User: An arginine in a surface loop, just ahead of a leucine-rich helix, marks this site on an SDR family NAD(P)-dependent oxidoreductase from Rhodobacterales. The binder is a nanobody.

Target: MKVALTGGATGIGAEVAAKMKALGHHVTAFDVNEPDANVDTWIKIDLSDPASIAAAVEQAEGPFNALINNAGVPPREGLEELILKVNYFGLKTFLDAMLGKLSEGASIVNTASRAGAMWRENLNE

Starting nanobody: QVQLVESGGGLVQPGGRLRLSCAASGFTSSAFIMQWYRQSPGTERELVAAISVALGLTDYGDSVKGRFTISRDNAKTTVYLEMNSLKPEDTATYYCSAYKLGVDYWGRGTQVTVSS

In silico complex, binder last:
């Protein structure tokens, strides 16, 4: 399978990339940083920047059988609500732009932490 | 090198208005969150307003909602705080701050004094 993954350079995303490669899948990672391992193609993206999202999606070569969402602007005390809104718009913008790059019946999976109700209601897969 | 430079502070009478500016340089894109904080002597810094510079999304502290407006210029290099209906309790040092990729940046501050 060909897998599109946000956040493959560190943390949970790097673990997901490793699992996808162990299963024999092709991994395209969209991350602000280049992943060290377990990624066949890296495309630089800043999910808080609509222009960066558009440029990254233009580079993507589909079709992808799965899209795994795992990235966003890091949380910061005092800015929790605004950051959730920024991450929501970034994710929505990315998903909308990637729709034409997905195969019929492609899976969309969110592996982000337990965010507030707004995040869950808009990102259920 | 990131720099944040505040301007526009001063002395104003109650009910008056001021416009603060924060000029940002040294960022490679407009993908950051800009904020205004304020601090009076003996208190902790208080978030006044924040804006996603790329998206234009905003948030405000409860004490300033409806009176203050945060905005950005078309080039997305300057952020403004329009302060209306100013009260003595708005007297403070106002700081511009930026948040990008887990890192905080701070300006040196500008004084706002509201006094009759």

How do they meet?

Advisor: All the structures and binding verdicts here come from computation, not experiment. Numbering is sequential along each chain, with no antibody scheme.

That arginine, the target's R76, forms a salt bridge with the binder's D104 and a hydrogen bond with its Y37. The binder's Y99 lies against target V73, R76, L79 and I83. From CDR1, A31 meets target D49, while I33 and Q35 cover L79. CDR2's L55 and L57 rest on the target's helices around V86.

User: What does L57Y+L101W do to the nanobody?

Advisor: It scores above the start and becomes the running best. In CDR3, L101 only grazes target V32 and P74, whereas tryptophan spreads across both, plus D46, G72 and V73. Y57 keeps target K85 and V86, and the binder's L55 takes over F89. The broad indole ring probably supplies the gain, though this trial cannot separate the mutations.

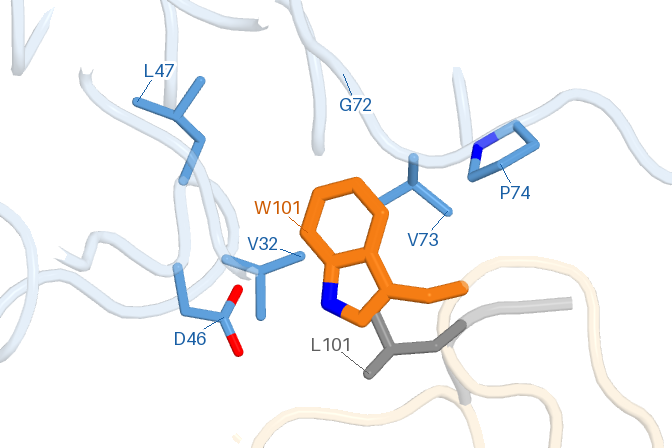
L101W, with the old side chain gray, the new one orange, and target V32, D46, G72, V73 and P74 blue. Throughout, dashed lines are the polar contacts of just the one model drawn; the text goes by what most predictions agree on, which may be fewer bonds.

User: And I51T+Y57R+G102W?

Advisor: Computed binding goes down sharply, so the running best stays. No reliable pose emerges, leaving only the old contacts to reason from. I51 and G102 hardly reach the target, but arginine at 57 would put a positive charge beside target K85, and tryptophan might crowd target P74.

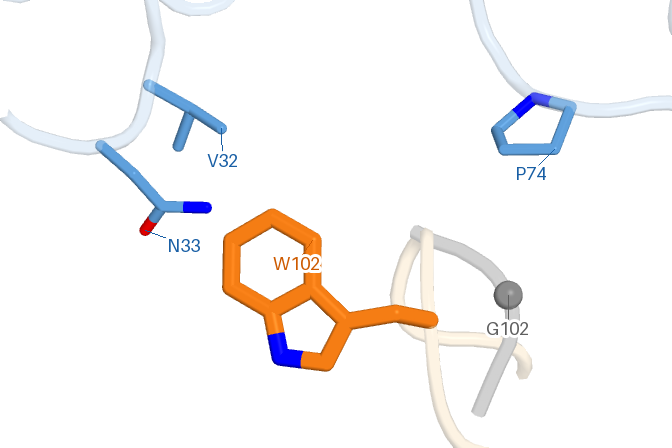
G102W laid onto the earlier pose, near target V32, N33 and P74.

User: How does A31V+Y99V fare?

Advisor: It is inferior by the score and is dropped. Valine at 99 touches only target R76, giving up V73, L79, I83 and the tyrosine's hydrogen bonds to the loop backbone. V31 loses target D49, and Q35 leaves L79. New contacts from the binder's F32 and L47 apparently cannot compensate.

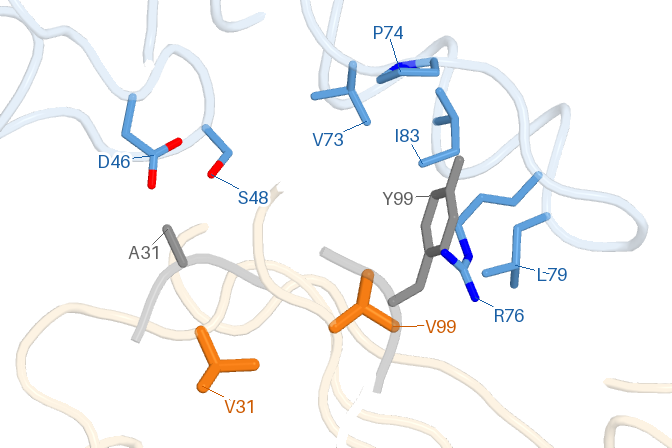
Y99V and A31V with target S48, V73, R76, L79 and I83.

User: What about W101L+G102V?

Advisor: The modelled interaction gets much weaker, and the tryptophan stays. Leucine holds only target V32, leaving D46 and the G72 to P74 stretch. V102 does settle against P74, but that seems a poor trade for the ring.

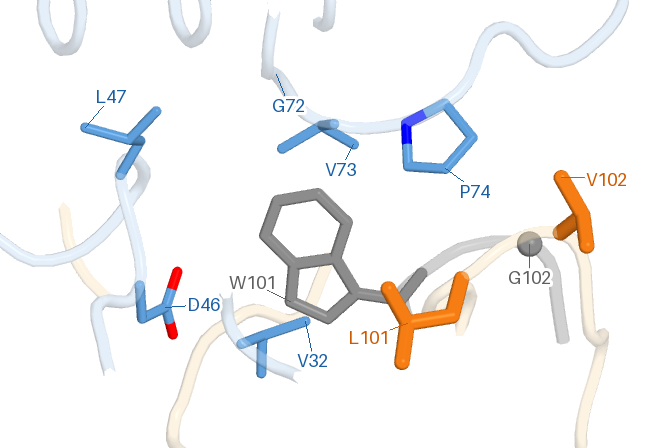
W101L and G102V beside target V32, D46, G72, V73 and P74.

User: Where does Y57H+D104F land?

Advisor: Far below the running best, with no dependable pose. Phenylalanine cannot replace the salt bridge between D104 and target R76, and histidine offers target K85 and V86 a smaller, more polar ring. Either could matter.

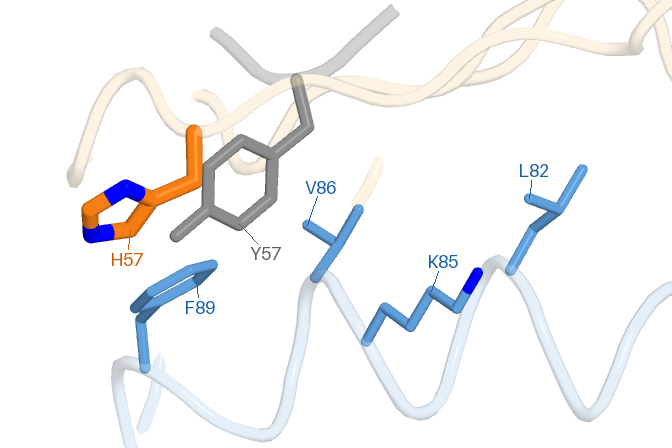
Y57H among target L82, K85, V86 and F89.

User: What happens with F32Y+K100Y?

Advisor: Computed binding goes up, making this the running best. K100 has no stable contact, whereas Y100 hydrogen-bonds to target D46, a carboxylate well suited to a tyrosine hydroxyl. The binder's framework L47 also picks up target G78. Position 32 makes no lasting contact as either residue, so Y100 is the likelier contributor.

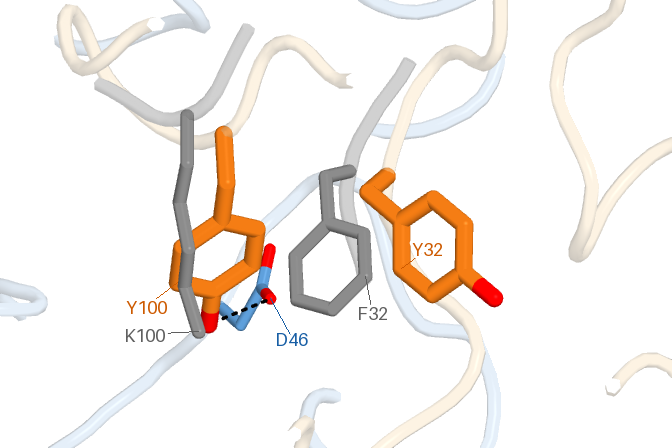
K100Y and F32Y with target D46.

User: How about A31K+I33H+L55D?

Advisor: It is far inferior by the score and cannot be placed with confidence. In the running best, A31 sits by target S48 and D49, I33 covers L79 and L82, and L55 covers P50, V86 and F89. Polar or charged groups probably suit those last two greasy patches poorly.

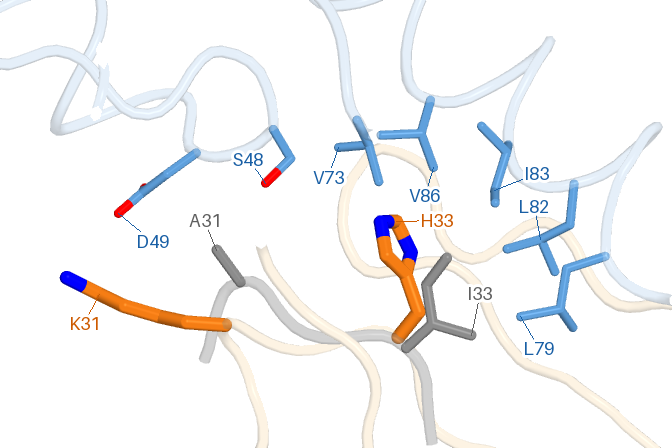
I33H and A31K laid onto the earlier pose, by target S48, D49, L79 and L82.

User: And A50S+Y57L+D104N?

Advisor: This scores well below the running best, and its pose is uncertain. A50 only brushes target L79 and L82, and leucine at 57 already docks in the starting design. That casts suspicion on D104N, which removes the charge paired with target R76, although it is not tested alone.

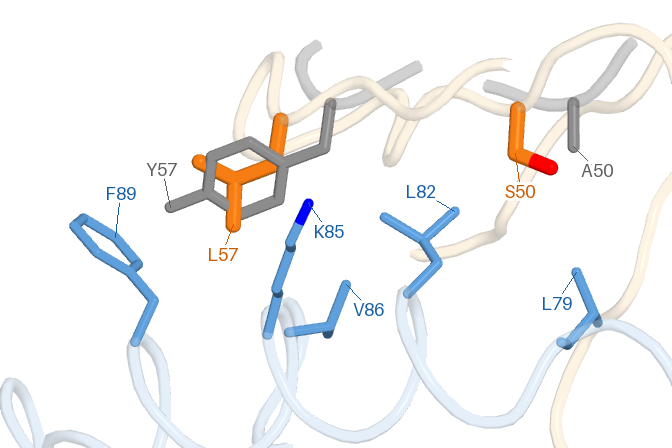
Y57L and A50S facing target L79, L82, K85, V86 and F89.

User: What comes of I33T+Y99N?

Advisor: Computed binding goes down steeply, with no trustworthy pose. I33 and Y99 together cover the target's L79, L82 and I83. Shorter, polar replacements would probably leave that hydrophobic surface bare, and asparagine may not reach the backbone of target P74.

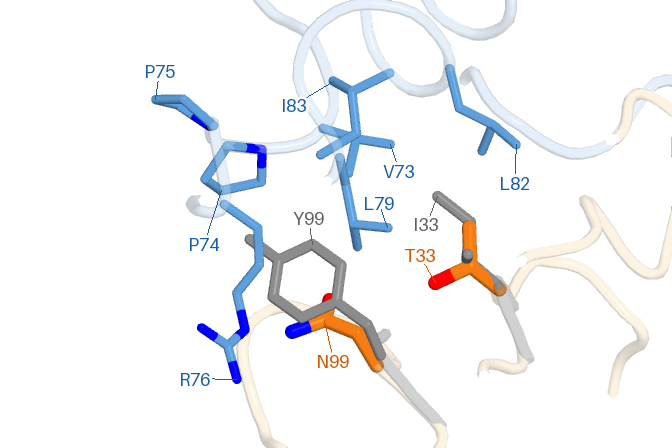
Y99N and I33T laid onto the earlier pose, with target P74, R76, L79, L82 and I83.

User: What is predicted for I33Y+Y100D+D104N?

Advisor: A much weaker modelled interaction, without a settled pose. Tyrosine may be too bulky where I33 meets target L79 and L82. Aspartate at 100 would face another acid, target D46, and N104 cannot form the salt bridge to target R76.

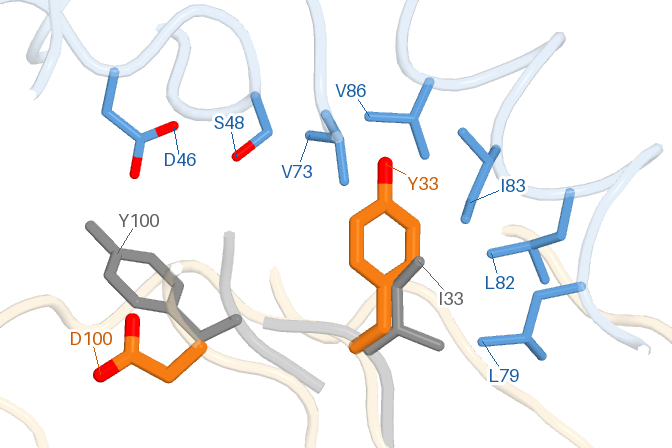
I33Y and Y100D laid onto the earlier pose, near target D46, L79 and L82.

User: Does S29I+I33P change things?

Advisor: It scores far below the running best and yields no credible complex. S29 lies at the fringe of target D46 and D49, an unpromising place for isoleucine. Proline would shorten the reach toward target L79 and L82 and might distort the binder's backbone.

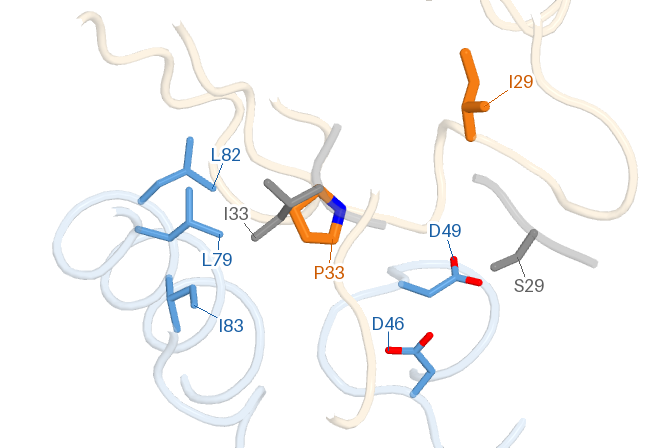
I33P and S29I laid onto the earlier pose, with target D46, D49, L79 and L82.

User: How does L55I+W101F compare?

Advisor: The modelled interaction gets weaker, so neither mutation is kept. F101 retains target D46 and P74 but loses V32, G72 and V73. It also lacks the indole NH, and the hydrogen bond W101 makes to D46 in the running best disappears. I55 trades target P50 for S48. Elsewhere, the binder's Y37 and Y57 gain contacts while its A31 and L47 lose some.

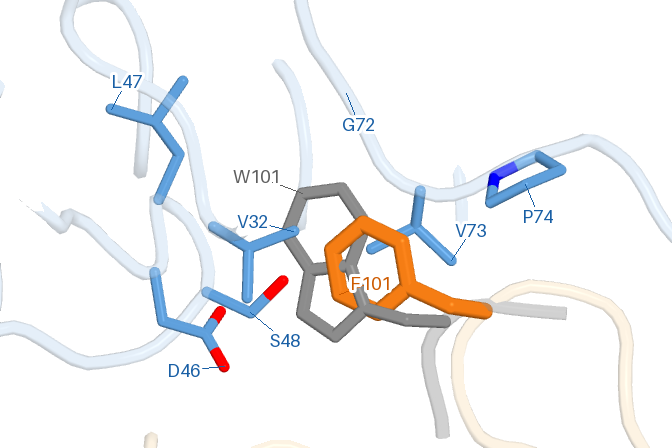
W101F against target V32, D46, G72, V73 and P74.

User: And Y57R+D104A?

Advisor: It is inferior by the score, by a wide margin, and the docking is unresolved. Both mutations look electrostatically costly: R57 would approach target K85, and alanine leaves target R76 without its acidic partner.

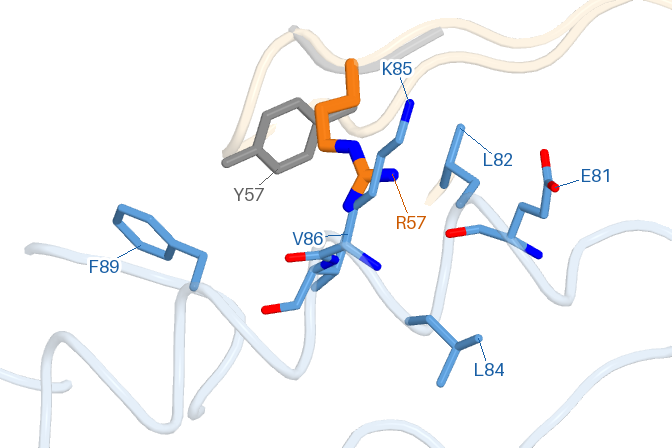
Y57R laid onto the earlier pose, near target E81, K85, V86 and F89.

User: What about A31K+I33M+A54Q?

Advisor: Computed binding goes down a long way, with no convincing pose. Lysine and glutamine add bulk where small alanines sit near target S48. Methionine stays hydrophobic but may fit target L79 and L82 less well than branched isoleucine. The old contacts do not single out a cause.

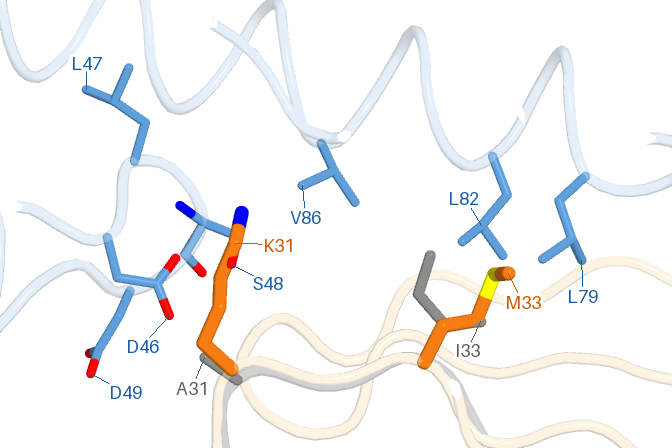
I33M and A31K laid onto the earlier pose, by target S48, D49, L79 and L82.

User: How does L55V+Y57L do?

Advisor: It scores below the running best and is set aside. The shorter V55 keeps target P50 and F89 but misses V86, while L57 touches K85 and V86 just as the tyrosine does. The binder's Y37 bonds to target R76, and its L47 leaves G78. Lost reach at 55 is a plausible explanation.

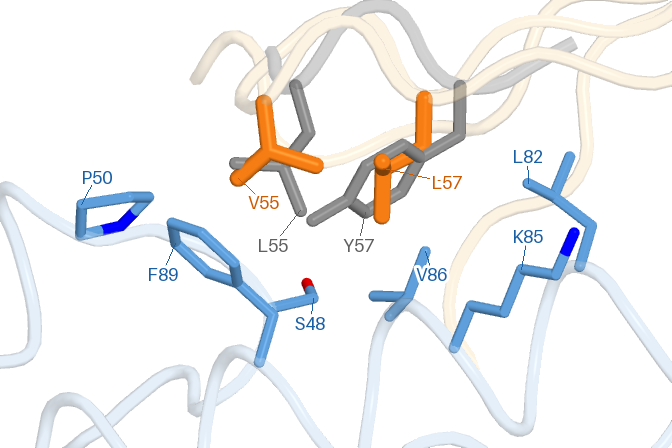
L55V and Y57L with target P50, K85, V86 and F89.

User: And A54S+Y57A?

Advisor: The modelled interaction gets weaker, leaving the running best unchanged. S54 gains a hydrogen bond to the backbone of target S48, and Y37 one to R76. However, A57 abandons target K85 and V86 and merely skims L82, suggesting that the lost packing outweighs those bonds.

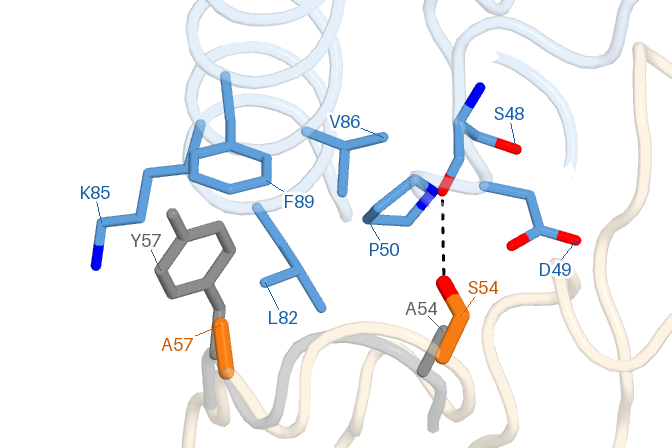
Y57A and A54S near target S48, L82, K85 and V86.

User: What does A31G+Y57L+G102N give?

Advisor: It is superior by the score and becomes the running best. G31 gives up packing on target D49 but keeps its backbone bond to S48. Nearby, the binder's S29 now bonds to target D46, the S30 backbone bonds to D49, and I33 reaches I83, perhaps because glycine lets CDR1 settle closer. N102 rests on target P74 and adds a backbone hydrogen bond with R76. L57 holds target K85 and swaps V86 for F89, which L55 releases. No mutation can be credited individually.

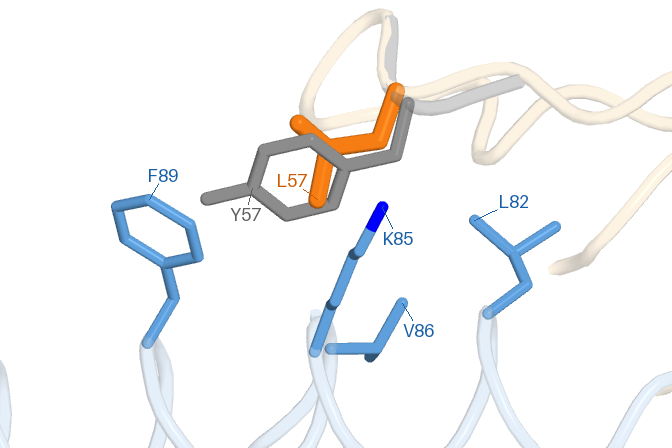
Y57L beside target L82, K85, V86 and F89.

User: Which design is best overall?

Advisor: That one, which scores far above the start and has a confidently predicted interface. It carries A31G+F32Y+K100Y+L101W+G102N, with position 57 back to leucine.

Its sequence: QVQLVESGGGLVQPGGRLRLSCAASGFTSSGYIMQWYRQSPGTERELVAAISVALGLTDYGDSVKGRFTISRDNAKTTVYLEMNSLKPEDTATYYCSAYYWNVDYWGRGTQVTVSS

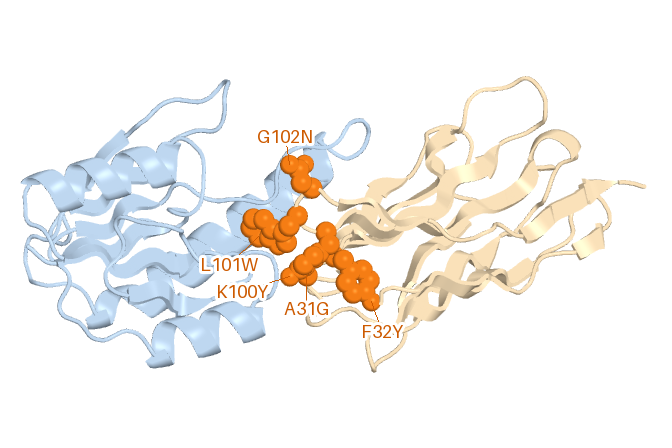
The whole final complex, target pale blue and binder pale orange, with side chains that differ from the start as orange spheres.

User: So what does this target want from a binder?

Advisor: The predictions favor an aromatic CDR3: Y99 bridging the target's V73 to R76 loop and its L79 and I83, Y100 bonding to target D46, and W101 spanning V32, D46 and G72 to P74. They also favor an acid at binder position 104 to pair with target R76.

Against the target's helices, they favor isoleucine at 33, leucine at 55, and leucine or tyrosine at 57. Near target S48 and D49, a small residue at 31 accompanies backbone hydrogen bonding, and asparagine fits at 102 beside target P74.

The changes to avoid appear to be shrinking 99 or 101, neutralizing 104, replacing I33, shortening 55, or putting alanine at 57. Lysine at 31 and like charges facing target D46 or K85 also look unfavorable. Because every trial combines mutations, these preferences remain inferences from predicted binding.